# Mutating a nanobody against a DUF4258 domain-containing protein

The target is a DUF4258 domain-containing protein from Gammaproteobacteria: MLFSSHAKLRMQQRNISIRQVSNILTSRHSQFTESPHLTPSGDWKCNLQGIAAGDCIEVVLVLKRYEYDPSIFVVTVMIK

The starting binder is a 112-residue nanobody: EVQLVESGGGLVQAGGSLRLSCVASGISIDNRALAWYRQPPGNERDWVATIFPGVTGYADSVKGRFTVSRDNAKNTLYLQMNSLEPEDTATYYCWDYFRNIWGQGTLVTVSS

Co-folded model of the target and the binder:
Amino acid sequence: MLFSSHAKLRMQQRNISIRQVSNILTSRHSQFTESPHLTPSGDWKCNLQGIAAGDCIEVVLVLKRYEYDPSIFVVTVMIK
Amino acid sequence: EVQLVESGGGLVQAGGSLRLSCVASGISIDNRALAWYRQPPGNERDWVATIFPGVTGYADSVKGRFTVSRDNAKNTLYLQMNSLEPEDTATYYCWDYFRNIWGQGTLVTVSS
Repeated sequence: MLFSSHAKLRMQQRNISIRQVSNILTSRHSQFTESPHLTPSGDWKCNLQGIAAGDCIEVVLVLKRYEYDPSIFVVTVMIK
Repeated sequence: EVQLVESGGGLVQAGGSLRLSCVASGISIDNRALAWYRQPPGNERDWVATIFPGVTGYADSVKGRFTVSRDNAKNTLYLQMNSLEPEDTATYYCWDYFRNIWGQGTLVTVSS
């Protein structure tokens, strides 16, 4: 799982941990908040929202297919 | 723990059909982002299809021939493959994006 510089800054400013983001991604209770779509590059863009350690967090993601293995790229996080 | 187990591969003649299954255990596939990938002999893994709640997408090479679906009651992801071509010969893997989990794969061989 990789994070953009923007996502890292937002997480630092808001005291959001990598563990909280990981818990949102793996929780069966998290919900997609906008329709996932395929970008021209062949990556998926989606948003996933959930609660982790008392914070309601929305994570903006790109699911990469062109690397050696598929990987998650966190574009930004938002507190709700 | 969480496992993905593929099945339904085999030998099929060109123009034929197969349905692959991926049975999940230790996790519900409901509300998940799941995919099929394939690895042709001697090549890297290629994306085939992805399913989200209410959304699907396909590689150009399989559009109109392959259909991804899920059965939440059976906790199973499917890949229906029609009009198979020799170029579809590969080991097919299912994938959970957020848990970073692969199945063991199932071999599909399409003879001309």

The site centres on the target's strand residues Phe32, Trp44, Cys46, Leu48, Leu61 and Leu63, with helix residues Leu25 and Thr26 alongside. The nanobody meets this largely hydrophobic surface mainly through Phe52 in its CDR2 loop and Phe98 in CDR3. Numbering runs sequentially along each chain and follows no antibody scheme.

Every structure and every effect on binding here is computed, not measured. Each step mutates the running best, initially the starting design, and is compared with it.

## Gly57Met

What happens when CDR2's Gly57, which only grazes the target's Trp44, becomes methionine?

The variant is predicted to bind far more weakly and is dropped. No reliable pose emerges, so contacts cannot show why, though a long side chain may lack room in this arrangement.

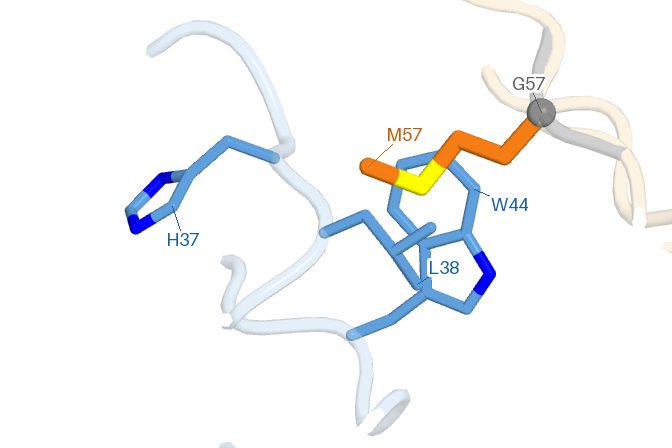
Gly57Met overlaid on the earlier pose near target His37, Leu38 and Trp44, with the old side chain gray, the new one orange and target residues blue. Each close-up shows one of several predicted models, with close polar atoms joined by dashes; only those that persist from model to model count as bonds in the text.

## Gly57Met + Phe98Leu

What if Gly57Met comes with Phe98Leu? The binder's Phe98 rests against target Leu25, Phe32, Leu48, Leu61 and Leu63.

The pair is predicted to bind much worse, again without a trustworthy pose, and is discarded. Since the methionine does this alone, little can be concluded about the leucine.

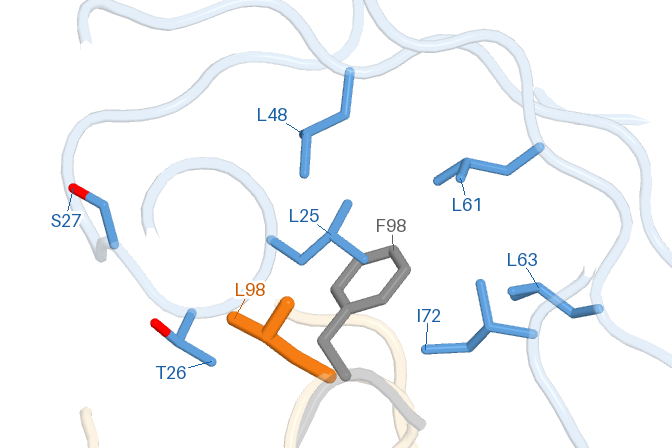
Phe98Leu overlaid on the earlier pose among target residues including Leu25, Leu48, Leu61 and Leu63.

## Ala33Ile

How does isoleucine fare in place of CDR1's Ala33, which brushes target Phe32 and Leu63?

Predicted binding is far weaker, and the starting design stays. The complex has no dependable pose; possibly the branched side chain crowds the existing fit.

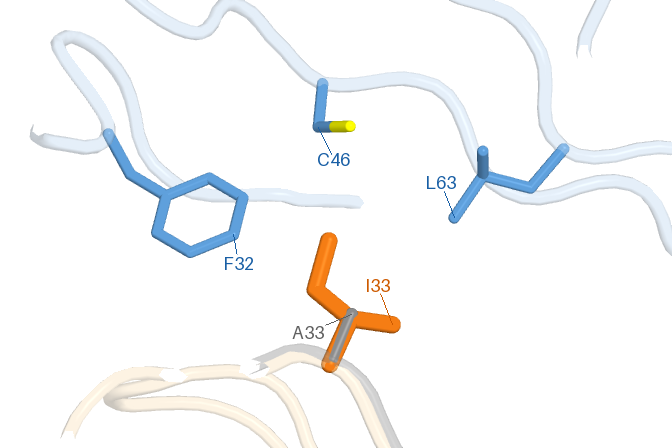
Ala33Ile overlaid on the earlier pose beside target Phe32, Cys46 and Leu63.

## Thr56Leu

What comes of putting leucine at CDR2's Thr56, a residue in only faint contact with target Trp44?

This variant is predicted to bind far worse and is set aside. With no credible placement on the target, the cause remains open.

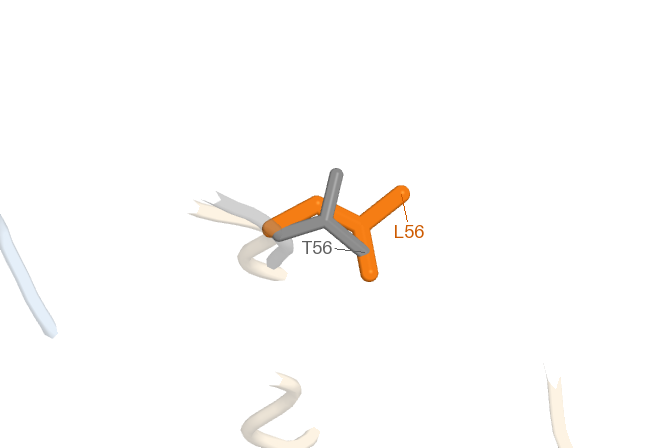
Thr56Leu overlaid on the earlier pose, with no target residue near enough to draw.

## Phe52His + Arg99Gln + Asn100Tyr

What do these mutations do together? The binder's Phe52 lies against target Phe32, Pro36, Trp44, Cys46 and Leu63. Its Arg99 touches target Thr26 and hydrogen-bonds to that residue's backbone, while Asn100 has no lasting partner.

The combination is predicted to bind much more weakly and is not kept. No pose is reliable. Polar histidine plausibly suits the hydrophobic patch less than phenylalanine does, but no mutation is isolated.

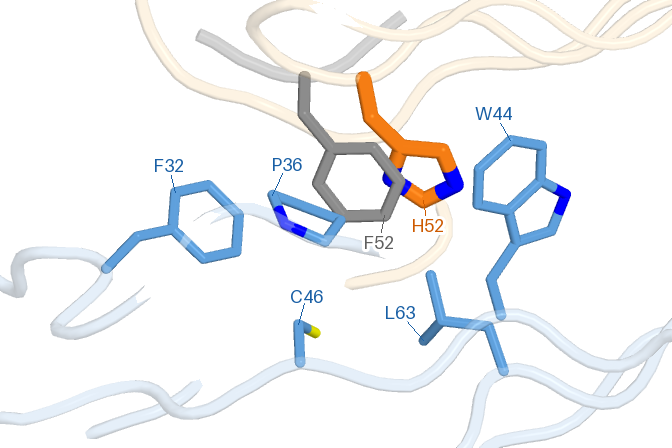
Phe52His with target Phe32, Pro36, Trp44, Cys46 and Leu63.

## Ala33Ile + Pro53His + Gly57Met

How do Ala33Ile and Gly57Met behave alongside Pro53His? The binder's Pro53 sits on target Phe32, while its Ala33 and Gly57 make only glancing contacts.

This design is predicted to bind better and becomes the running best. The nanobody shifts on the target. Its Ile33 meets target Leu63 and Ile72, and its Met57 lies across target Pro36, Trp44 and Leu63. Binder His53 hydrogen-bonds to the target's Leu25 backbone and touches Phe32 and Leu48.

Elsewhere, binder Thr50 loses target Trp44, binder Phe52 trades target Pro36 for Leu48, and binder Asn31 gains target Ser27 and Arg28. The new pose probably makes room for two side chains that were each unfavorable alone. Histidine may enable that shift, but it is never tried by itself.

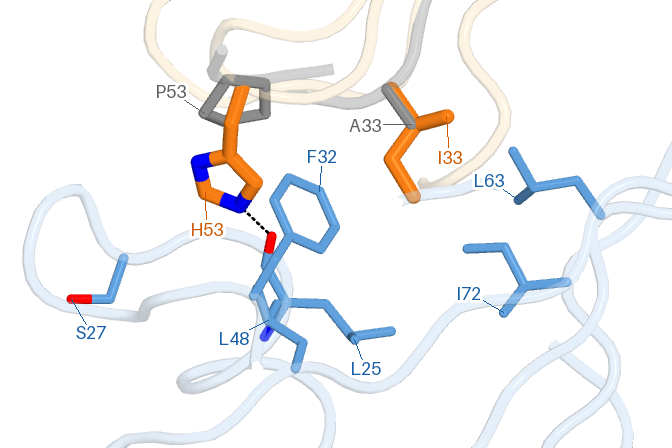
Pro53His and Ala33Ile, with the old binder overlaid on the new pose, near target Leu25, Phe32, Leu48, Leu63 and Ile72.

## Tyr97Phe

What is the effect of removing the hydroxyl from CDR3's Tyr97, which now nestles against target Leu63, Pro70, Ser71 and Ile72?

The variant is predicted to bind worse, so tyrosine stays. Phenylalanine keeps the same partners, but binder Met57 loses target Leu63. The hydroxyl may help position its surroundings, although no hydrogen bond to the target accounts for this.

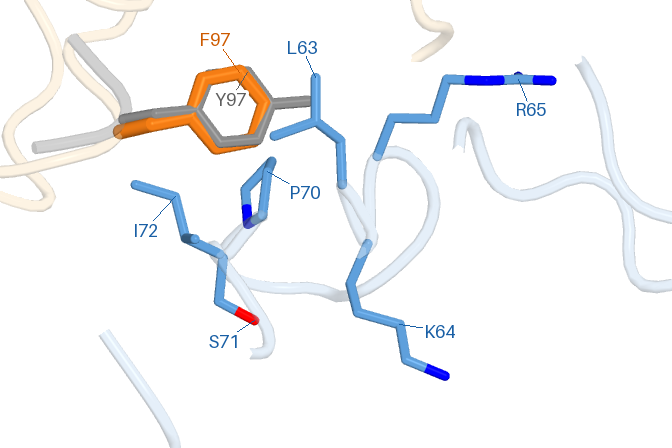
Tyr97Phe beside target Leu63, Pro70, Ser71 and Ile72.

## Gly54Asn + Asn100Arg

What follows from changing CDR2's Gly54, which has no steady partner, together with CDR3's Asn100, which skims target Met1 and Pro70?

The pair is predicted to bind more tightly, and both mutations carry forward. Binder Arg100 forms a salt bridge with target Asp69 and hydrogen-bonds to target Ser71 and the Pro70 backbone. Binder Trp95 also gains a bond to that backbone, whereas the new Asn54 merely grazes target Phe32. A long, positive side chain suits this acidic loop, making arginine the likelier contributor, though the two are not separated.

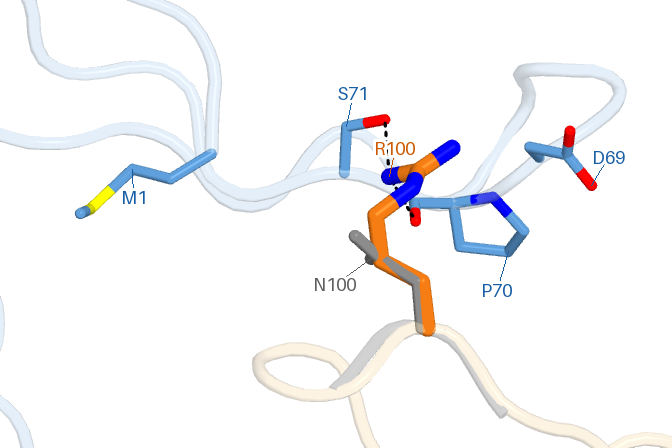
Asn100Arg with target Met1, Asp69, Pro70 and Ser71.

## Tyr58Asp

What does aspartate do at CDR2's Tyr58, which hardly reaches target Trp44?

It is predicted to bind more weakly and is left behind. Asp58 has no stable target contact. Binder Trp102 gains a hydrogen bond to target Asp69, but the binder's Phe52, Met57 and Arg100 lose their links to target Leu61, Leu63 and Ser71, respectively. The tyrosine may therefore support the binding surface indirectly.

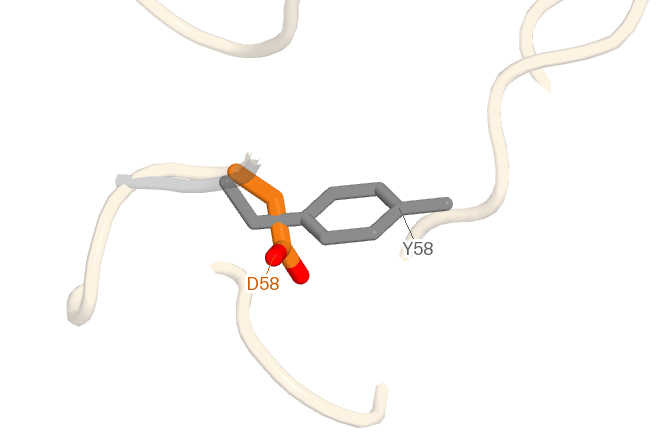
Tyr58Asp, with no target residue close enough to be shown.

## Tyr97Val

What if the binder's Tyr97, against target Leu63, Pro70, Ser71 and Ile72, shrinks to valine?

The result is predicted to bind far worse, leaving the running best unchanged. Valine reaches only target Ser71 and Ile72. Binder Ile33 also loses target Leu63, and binder Arg100 its bond to target Ser71. Given the milder penalty for phenylalanine, a large ring seems needed to span the target's strand and loop.

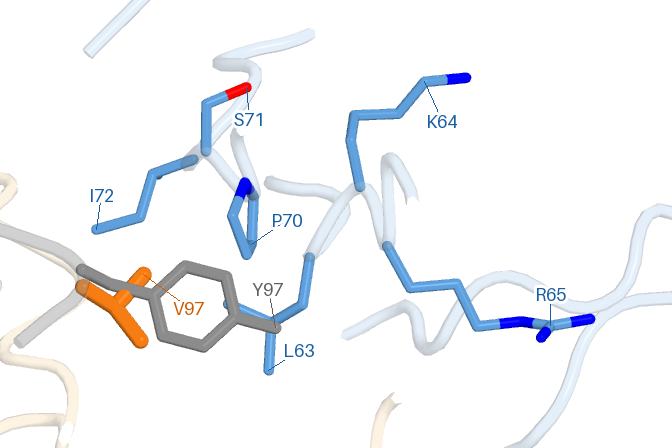
Tyr97Val near target Leu63, Pro70, Ser71 and Ile72.

## Phe98Leu

How does Phe98Leu fare alone, now that the binder's Phe98 lies against target Met1, Ser22 and Thr26?

This time the design is predicted to bind better, and it takes over as the running best. Leu98 touches target Met1 and Ile72, although binder Asn31 loses target Ser27 and binder Arg100 its bond to target Ser71. A smaller aliphatic side chain probably fits between those two hydrophobic residues more comfortably than a rigid ring.

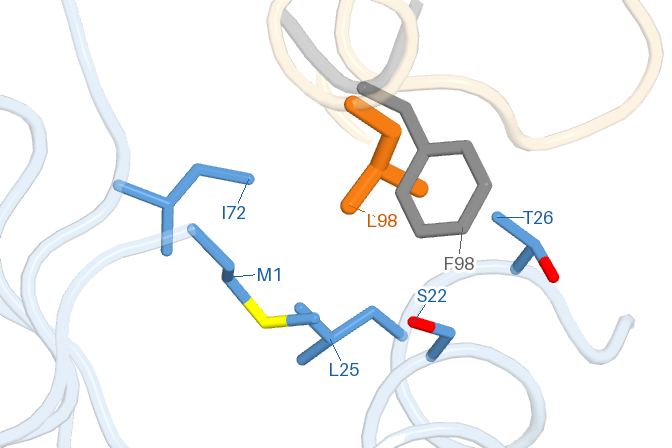
Phe98Leu with target Met1, Ser22, Leu25, Thr26 and Ile72.

## Val55Leu

What happens when CDR2's Val55, resting on target Phe32 and Pro36, is lengthened to leucine?

The variant is predicted to bind much more weakly, so valine remains. Leucine keeps both partners, but nearby binder Met57 loses target Pro36 and Leu63. The added bulk may push the methionine out of place.

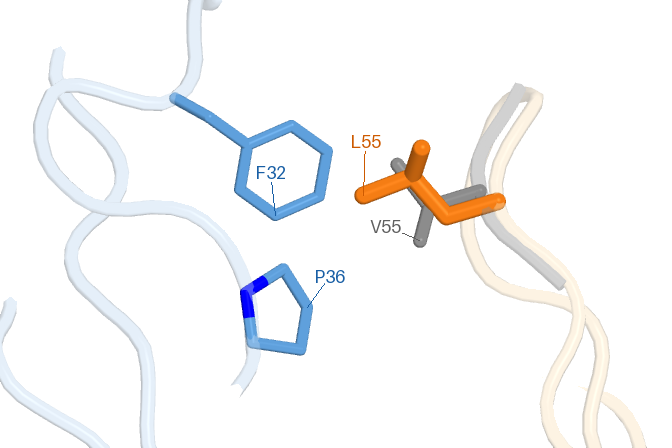
Val55Leu against target Phe32 and Pro36.

## Arg32Ser

What changes when CDR1's Arg32, in marginal contact with target Thr26, becomes serine?

The variant is predicted to bind about as well, and the running best keeps arginine. Serine has no steady partner, and binder Leu98 loses target Met1. The arginine appears to contribute little.

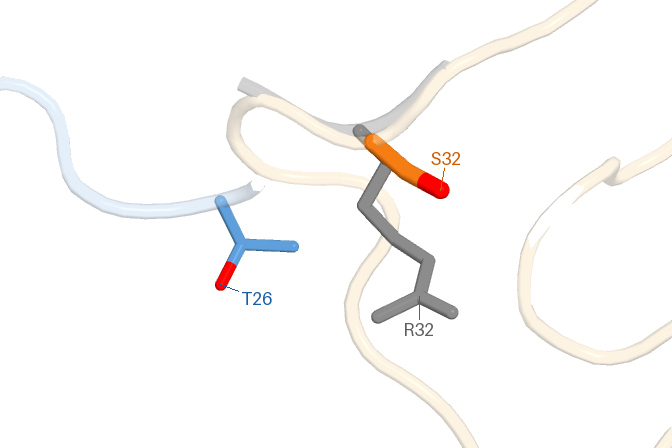
Arg32Ser near target Thr26.

## His53Ala + Trp95Ile + Leu98Phe

How does this trio fare? The binder's His53 and Trp95 hydrogen-bond to the backbones of target Leu25 and Pro70, and touch target Phe32 and Pro70, respectively. Its Leu98 meets target Met1 and Ile72.

The design is predicted to bind far worse and is dropped. Ala53 scarcely reaches target Phe32, Ile95 still touches target Pro70, and Phe98 keeps leucine's partners. Both backbone bonds vanish, as does binder Arg100's bond to target Pro70, while binder Asp30 gains a salt bridge with target Arg28. The lost bonds are a plausible cause, but the return to phenylalanine may share the blame.

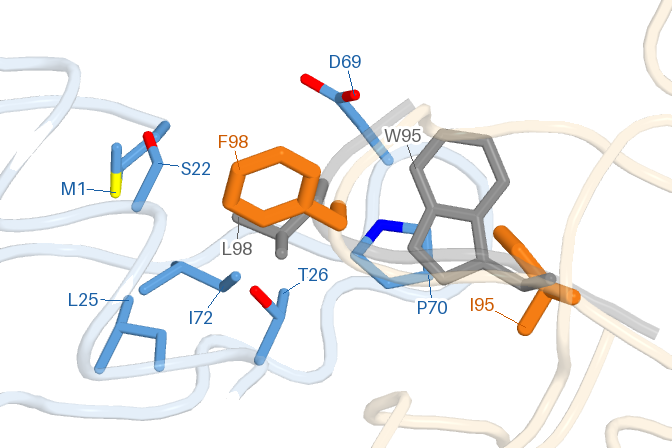
Leu98Phe and Trp95Ile among target residues including Met1, Pro70 and Ile72.

## Leu98Tyr

What about tyrosine in place of the binder's Leu98, which sits against target Met1 and Ile72?

It is predicted to bind far more weakly, and leucine is retained. Tyr98 lies on target Ser22 and Thr26 instead, while binder Asn31 swaps target Thr26 for Ser27. This again suggests that a ring fits poorly here, with the hydroxyl perhaps adding crowding or an unsatisfied polar group.

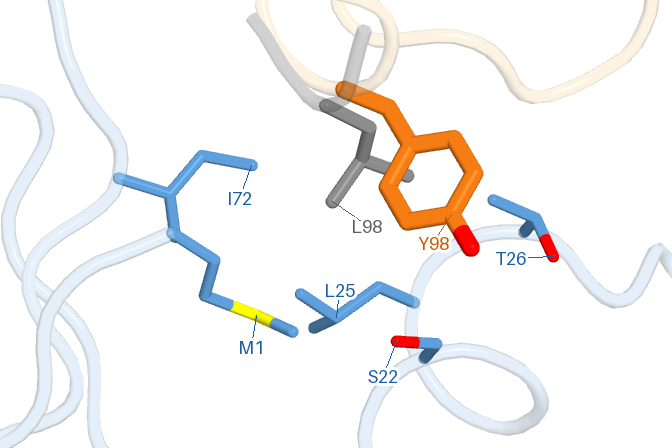
Leu98Tyr with target Met1, Ser22, Leu25, Thr26 and Ile72.

## Ile33Pro + Val55Ile + Tyr97His

What results from changing three packing residues at once? Binder Ile33 contacts target Leu25, Leu63 and Ile72; binder Val55 contacts target Phe32 and Pro36; and binder Tyr97 contacts target Leu63, Pro70, Ser71 and Ile72.

The variant is predicted to bind much worse and is not adopted. Ile55 keeps valine's partners, but Pro33 and His97 pack against target Ile72 alone. New hydrogen bonds link the binder's His97, Asn31 and Leu98 to the target backbone at Pro70, Thr26 and Met1, while binder Arg100 loses its bond to target Pro70 and binder Phe52 loses target Leu48. The new bonds apparently cannot offset thinner hydrophobic packing, though no single mutation can be blamed.

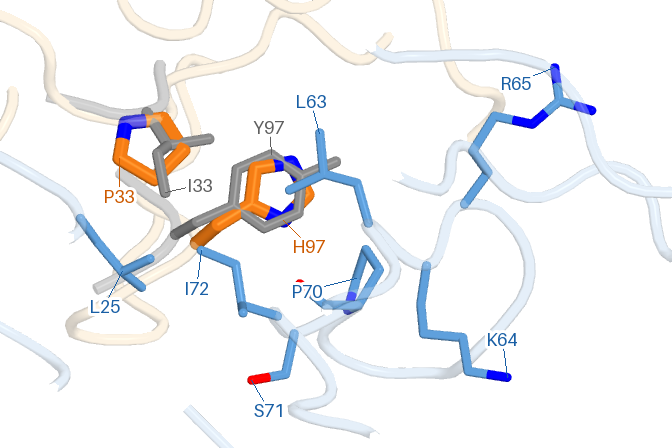
Tyr97His and Ile33Pro near target Leu25, Leu63, Pro70, Ser71 and Ile72.

## The resulting design

Which design comes out best overall?

It carries Ala33Ile + Pro53His + Gly54Asn + Gly57Met + Phe98Leu + Asn100Arg. It is predicted to bind far better than the start, with a confidently modelled interface.

Its sequence is: EVQLVESGGGLVQAGGSLRLSCVASGISIDNRILAWYRQPPGNERDWVATIFHNVTMYADSVKGRFTVSRDNAKNTLYLQMNSLEPEDTATYYCWDYLRRIWGQGTLVTVSS

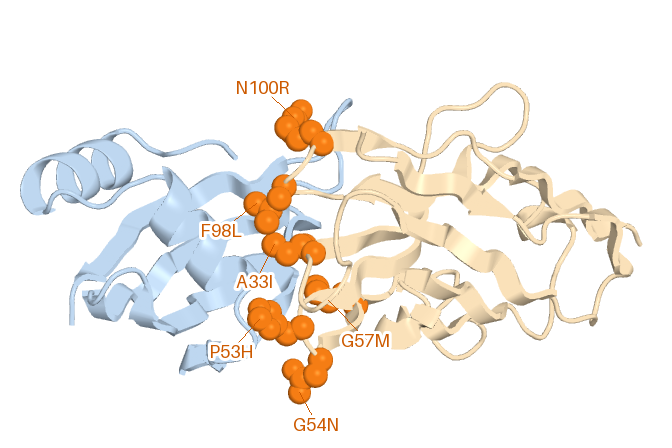
The final complex, with the target pale blue, the binder pale orange and side chains that differ from the start as orange spheres.

## What does this target want from a binder?

The predictions favor well-fitted hydrophobic coverage of the target's strands. Binder Phe52 covers target Leu25, Phe32, Cys46, Leu48 and Leu61, while the binder's Ile33, Met57 and Tyr97 converge on target Leu63. Ile33 and Met57 are favored only as a set with His53, in the shifted pose. Binder position 97 prefers tyrosine, 55 compact valine, and 98 leucine facing target Met1 and Ile72.

Around that core, the favored design offers hydrogen-bond donors to the target's backbone: His53 to target Leu25, Trp95 and Arg100 to target Pro70, and framework Tyr37 to target Arg65. Arg100's salt bridge does not persist in the final model. Framework Trp47 adds packing on target Trp44 and Arg65, and Trp102 on target Pro70.

In this pose, the predictions argue against rings at binder position 98, leucine at 55, aspartate at 58, smaller residues at 97, and trading away packing around target Leu63 for extra hydrogen bonds.